A leucine in a target loop, just past a proline, a cysteine and an arginine, lay between two helical patches at this site on ferredoxin:thioredoxin reductase. A 68-residue minibinder reached it with both its second and third helices.

Target sequence: MDAQELYEQLKKIQEARGYRFNADMSLTMPLMRSLLANRERYGYMACPCRLASGTFDSDRDIICPCEYRDADLDEFGSCFCGLYVTDEWNKNPELRTTVPERRPPEKLLAALGKK

Starting binder: QKFKSYEEMIEFLKKMKEEVEKSGDPKKEFKLKILDFLIENAEFAKENGLSLQKQNRIVEIIEKYLKQ

The two are predicted to dock like this:
Amino acid sequence: MDAQELYEQLKKIQEARGYRFNADMSLTMPLMRSLLANRERYGYMACPCRLASGTFDSDRDIICPCEYRDADLDEFGSCFCGLYVTDEWNKNPELRTTVPERRPPEKLLAALGKK
Amino acid sequence: QKFKSYEEMIEFLKKMKEEVEKSGDPKKEFKLKILDFLIENAEFAKENGLSLQKQNRIVEIIEKYLKQ
């Protein structure tokens, strides 16, 4: 499966559920490739914009679509990676702000302490 | 901000690894494992064109953690 095939599959599923992808393909396609690479490395599509520990139990909250997506969409119009955005965000460059990390750093540090 | 390129970031991490390798730090083996992991992640992020800003944040958090 390549990045375009993954994008088309996710688009069909996620747009039916009311989500939208970032229209900037120079961002969205590298994220798709990175999700596929993470699936190959770990067996699941860990968020490419975060450091995955490589264990399913520790990474559960950052498997895409991540636990933080809906809160970030509600607050900022974009998820942390910028993969999922609102229609308003796609149409209005002035609404585009940096999305801060919602994941507690303690989750990453606890996972690293187990290595 | 912290690093202006992936090359700068990877060079920094490799130098930090060399310093830990030479040290008598009782946590040497743990720190080397984490630094290897960070280097692999930075190379992955560079290869895949991921945001340098977000990767800088990861390195900042972990560097602070390792210096405790």

All structures and outcomes here were computed from models of the interface, and none was measured. Each candidate added binder mutations to the reference, meaning the best design so far, and was compared with it.

Leucine in place of Phe37, with phenylalanine in place of Ile62, was predicted to boost binding greatly. The new ring at 62 lay against target Leu51, Pro105, Leu108 and Leu109, where isoleucine had met Leu108 and Leu112. Binder residue 37 left target Leu51, Ser53 and Lys115 to sit on Leu108 and Leu112. Relocating the aromatic ring may have filled this nonpolar patch better, though neither mutation was tested alone. This became the reference.

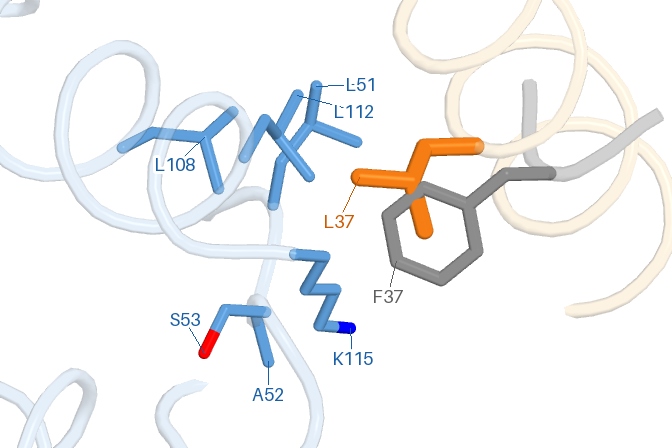
Leucine in place of Phe37, with the old side chain gray, the new one orange, and target residues including Leu51, Leu108 and Leu112 blue. Throughout, dashed lines are the polar contacts of just the one model drawn; a bond that most other predictions lack is treated as absent in the text.

Asparagine in place of Lys4 and tyrosine in place of Phe62 were predicted to be tolerated, leaving the reference unchanged. Position 4 had no lasting contact either way. Tyrosine kept the phenylalanine's partners, suggesting room for a hydroxyl but little use for one.

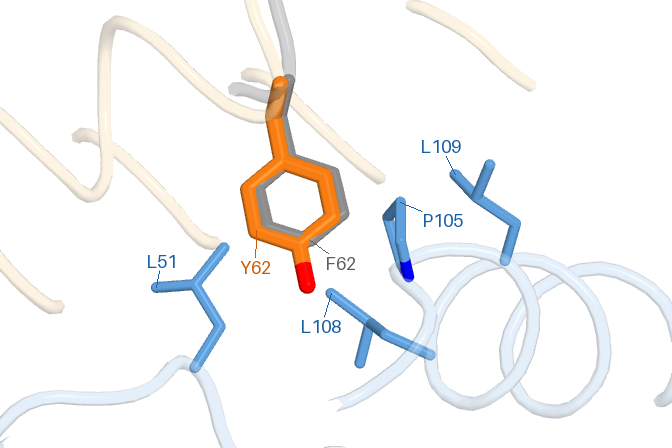
Tyrosine in place of Phe62, beside target Leu51, Pro105, Leu108 and Leu109.

A candidate with arginine in place of Lys33, histidine in place of Leu37, isoleucine in place of Leu50 and tryptophan in place of Tyr65 was strongly disfavored by the calculation and dropped. Binder His37 hydrogen-bonded to the target's Ala52 backbone but left Leu108. Position 50 lost target Pro30 and Leu31, and position 65 lost Pro105. The new bond probably could not repay this scattered loss of nonpolar contact.

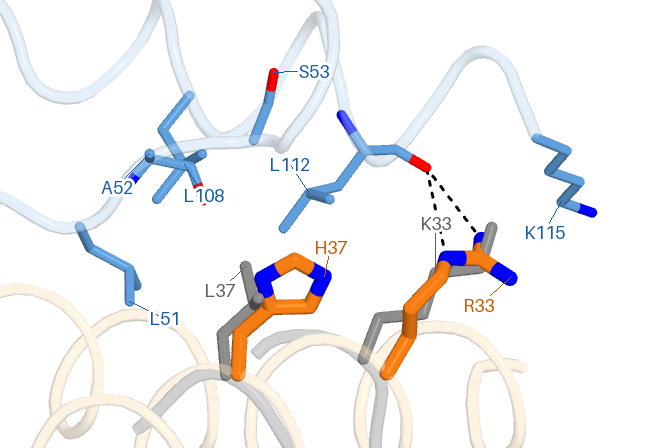
Histidine in place of Leu37 and arginine in place of Lys33, near target Ala52, Leu108 and Leu112.

With isoleucine in place of Leu38, threonine in place of Phe44, histidine in place of Leu50 and phenylalanine in place of Ile58, the design was expected to be a much weaker binder. Threonine hydrogen-bonded to target Arg41 but no longer covered Ser34 and Ala37, while histidine gave up target Pro30 and Ser34. Uncovering that helix may have been the cost, although position 58 also lost target Cys49. The reference stood.

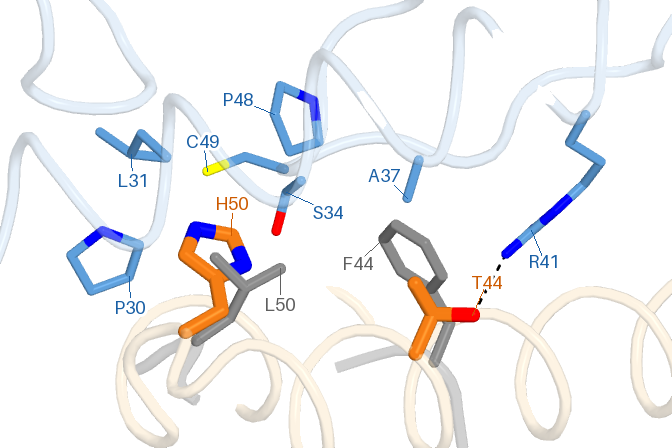
Histidine in place of Leu50 and threonine in place of Phe44, near target Pro30, Ser34, Ala37 and Arg41.

Valine in place of Leu37 plus lysine in place of Leu50 left predicted binding about level, and neither was kept. Valine exchanged target Leu108 for Leu51. Lysine lost target Pro30, Leu31 and Pro48 but hydrogen-bonded to Asn38, and binder Gln55 and Tyr65 gained hydrogen bonds too, perhaps offsetting the lost packing.

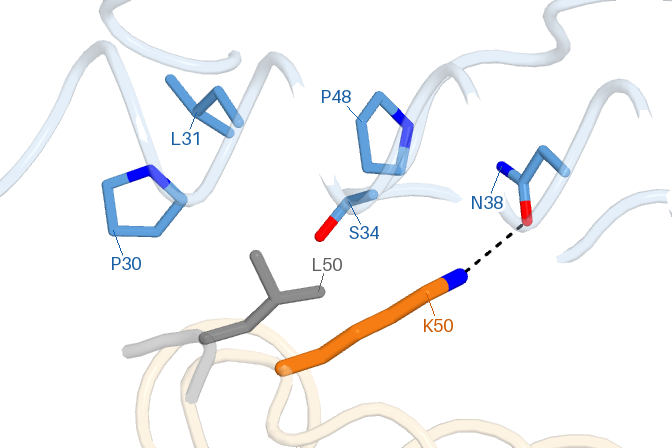
Lysine in place of Leu50, with target Pro30, Ser34, Asn38 and Pro48.

Histidine in place of Asn41, together with leucine in place of Ile58, was predicted to be advantageous. Histidine stayed against target Leu51 and added a hydrogen bond to the Pro48 backbone. Leucine retained target Arg50 and Leu51 while releasing Cys49, and the backbone of binder Asn48 bonded to target Arg33. The added hydrogen bonds offered a plausible explanation, and both mutations entered the reference.

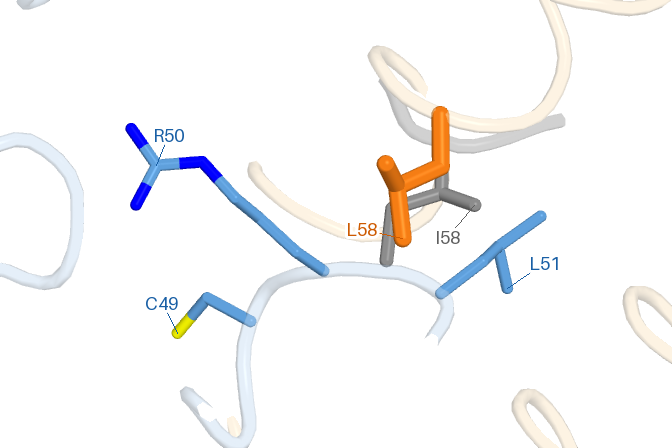
Leucine in place of Ile58, beside target Cys49, Arg50 and Leu51.

Isoleucine in place of Leu58 and leucine in place of Lys67 made no appreciable difference to the calculation, so the reference stayed. Isoleucine recovered target Cys49, and position 67 remained off the interface. Since reversing the mutation at 58 seemed to cost nothing, binder His41 was the likelier source of the preceding gain.

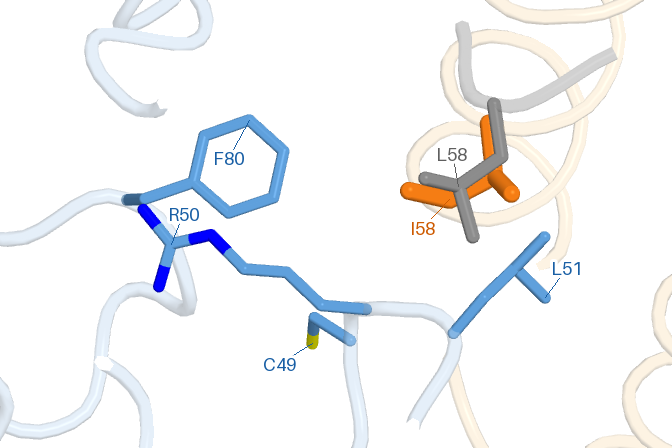
Isoleucine in place of Leu58, with target Cys49, Arg50, Leu51 and Phe80.

Combining tryptophan in place of Phe30, tyrosine in place of Phe44, valine in place of Asn48 and glutamine in place of Lys54 was predicted to diminish binding. Tryptophan traded target Leu112 for Lys114, and tyrosine lost target Arg41. Hydrogen bonds from position 48 to target Arg33 and from 54 to the target's Phe80 backbone also disappeared. Any of these could have mattered, and the set was discarded.

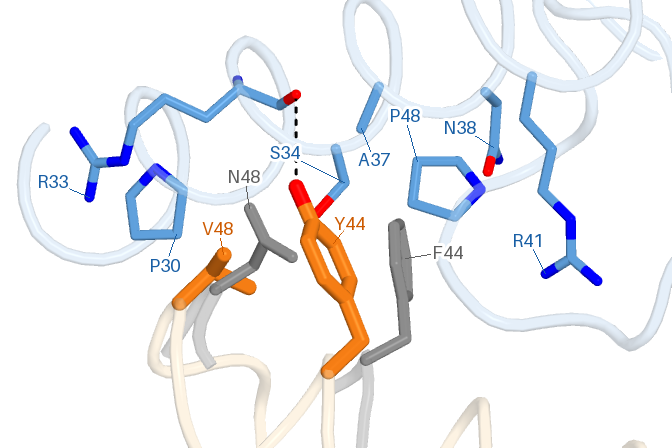
Tyrosine in place of Phe44 and valine in place of Asn48, near target Arg33, Ser34, Ala37 and Arg41.

Glycine in place of Gln53, serine in place of Leu58, asparagine in place of Ile61 and leucine in place of Phe62 were jointly disfavored by the calculation and not retained. Binder positions 58, 61 and 62 had covered a surface running from target Arg50 and Leu51 to Pro105 and Leu109. Their replacements only grazed the target, probably being too small or too polar to fill that space.

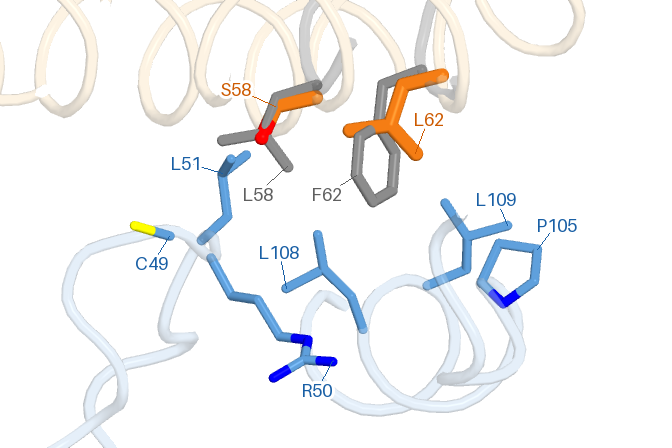
Leucine in place of Phe62 and serine in place of Leu58, near target Arg50, Leu51, Pro105 and Leu108.

The candidate carrying alanine in place of His41 and isoleucine in place of Gly49 was expected to be a weaker binder and was set aside. Alanine's methyl group could not hydrogen-bond to target Pro48 and scarcely reached Leu51, and the bond to target Arg33 went as well. Position 49 merely brushed target Pro30 before and after, which again pointed toward the histidine.

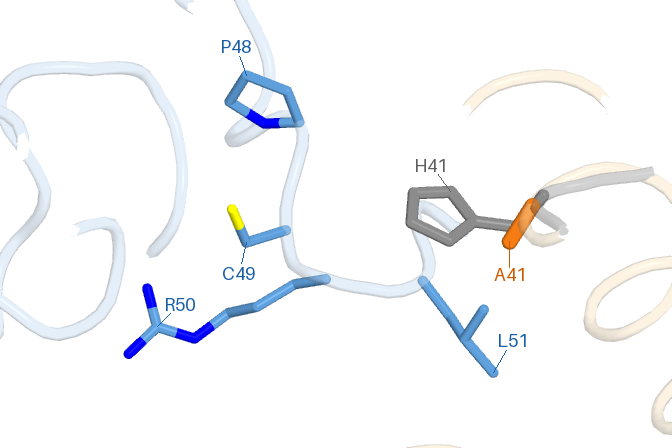
Alanine in place of His41, beside target Pro48 and Leu51.

Methionine in place of Gly49 with tryptophan in place of Phe62 was predicted to be tolerated, without displacing the reference. Methionine made only glancing contact, while tryptophan met the same target residues as phenylalanine. That patch apparently accepted aromatic rings of different sizes.

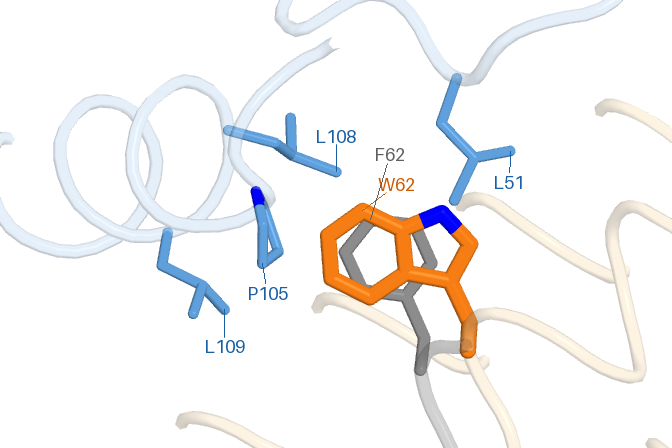
Tryptophan in place of Phe62, among target Leu51, Pro105, Leu108 and Leu109.

Putting glutamate in place of Phe30, serine in place of Asn48, arginine in place of Gln53 and glutamine in place of Tyr65 was predicted to be damaging, and the reference held. Glutamate lost target Leu112 and hardly reached Leu109, as might be expected of a charge facing leucines. Glutamine gave up target Pro105 and a hydrogen bond to Glu106. Position 48 lost its bond to target Arg33, and arginine at 53 still only skimmed target Thr98.

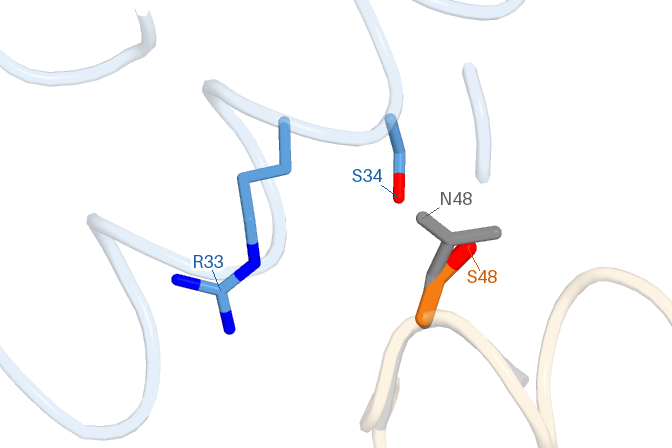
Serine in place of Asn48, near target Arg33 and Ser34.

Threonine in place of Ser5, glutamine in place of Ser51, glutamate in place of Gln53 and glutamine in place of Arg57 were favored by the calculation, giving a new reference. Position 5 stayed out of contact, but binder Gln51 now reached target Leu27. Binder Glu53 and Gln57 both settled against target Thr98, the former hydrogen-bonding to it and the latter to the Val99 backbone. Binder Lys54 also bonded to that backbone. Engaging this loop through previously idle positions probably helped, though no single mutation could be credited.

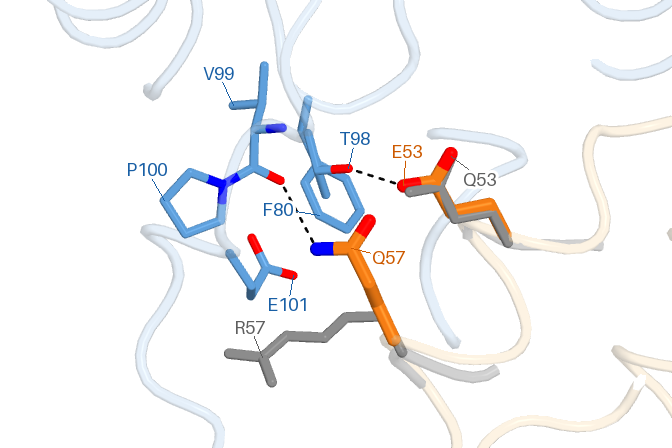
Glutamine in place of Arg57 and glutamate in place of Gln53, with target Phe80, Thr98 and Val99.

A design with arginine in place of Leu50, glutamine in place of Glu53, asparagine in place of Gln55 and arginine in place of Tyr65 was expected to bind more weakly and went no further. Position 50 lost target Ser34, 53 lost its packing against target Thr98, and 55 lost its faint contacts. Yet the arginines added a hydrogen bond to the target's Pro48 backbone and a salt bridge to its Glu106, so the contacts did not clearly explain the result.

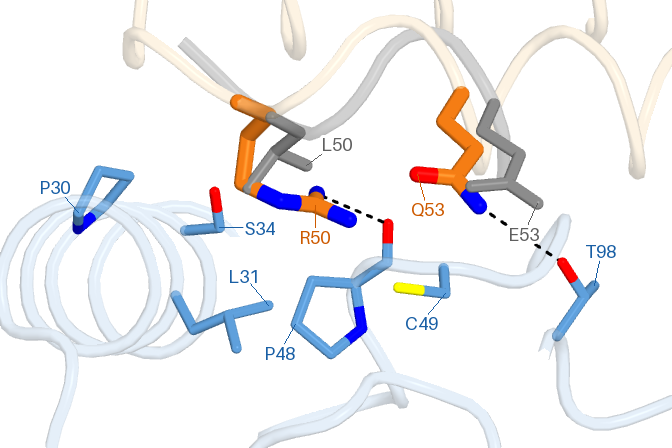
Arginine in place of Leu50 and glutamine in place of Glu53, near target Ser34, Pro48 and Thr98.

Leucine in place of both Phe30 and Ile34 was predicted to be neutral and was not adopted. Both positions let go of target Leu109 and rested on Leu112, so nonpolar side chains seemed able to rearrange here at little cost.

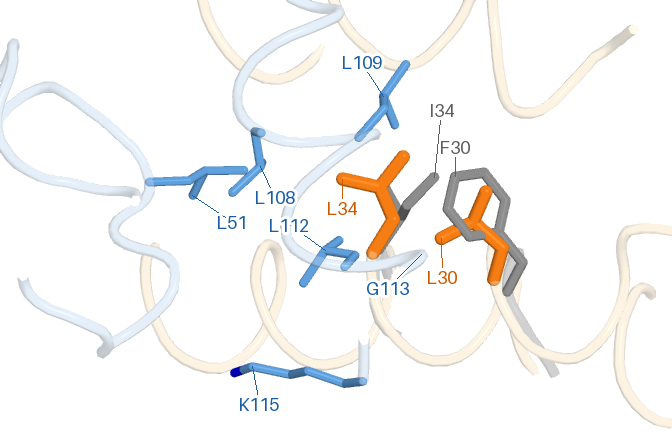
Leucine in place of Phe30 and Ile34, beside target Leu109 and Leu112.

Leucine in place of Phe30, paired with isoleucine in place of Leu58, left computed binding essentially unchanged, and the reference remained. Position 30 again lost target Leu109, and binder Tyr65 lost target Pro105 and Glu106. Isoleucine added target Phe80 and Glu101, which may have balanced those losses.

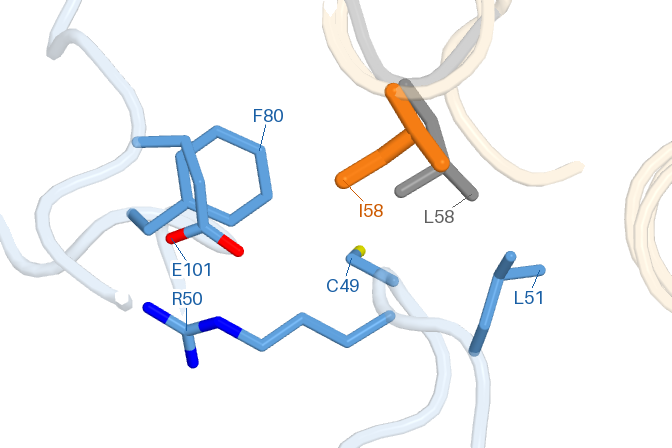
Isoleucine in place of Leu58, with target Arg50, Leu51, Phe80 and Glu101.

The best design overall carried Thr5, Leu37, His41, Gln51, Glu53, Gln57, Leu58 and Phe62. Its interface was modelled with confidence, and it was expected to be a much stronger binder than the starting design.

Final binder: QKFKTYEEMIEFLKKMKEEVEKSGDPKKEFKLKILDLLIEHAEFAKENGLQLEKQNQLVEIFEKYLKQ

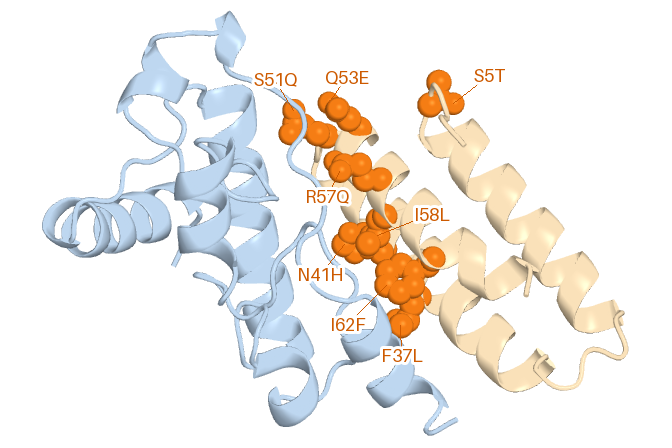
The final complex, with the target pale blue, the binder pale orange and side chains that differ from the start as orange spheres.

Taken together, the predictions favored an aromatic residue at binder position 62, spanning target Leu51, Pro105, Leu108 and Leu109. Around it they favored nonpolar side chains at binder positions 30, 34, 37, 58 and 61, with some freedom of shape, and Tyr65 alongside. Binder Phe44 and Leu50 covered the target helix around Ser34, although lysine at 50 was tolerated in one pairing. The preferred polar residues were binder His41 for the target's Pro48 backbone, and binder Glu53, Lys54 and Gln57 for target Thr98 and the Phe80 and Val99 backbones.

The calculation disfavored combinations that shrank the third helix's nonpolar face, put a charge at binder position 30, replaced Phe44 or Tyr65, or cut His41 back to alanine. These warnings all came from grouped mutations, but new hydrogen bonds generally fared best when the existing packing was preserved.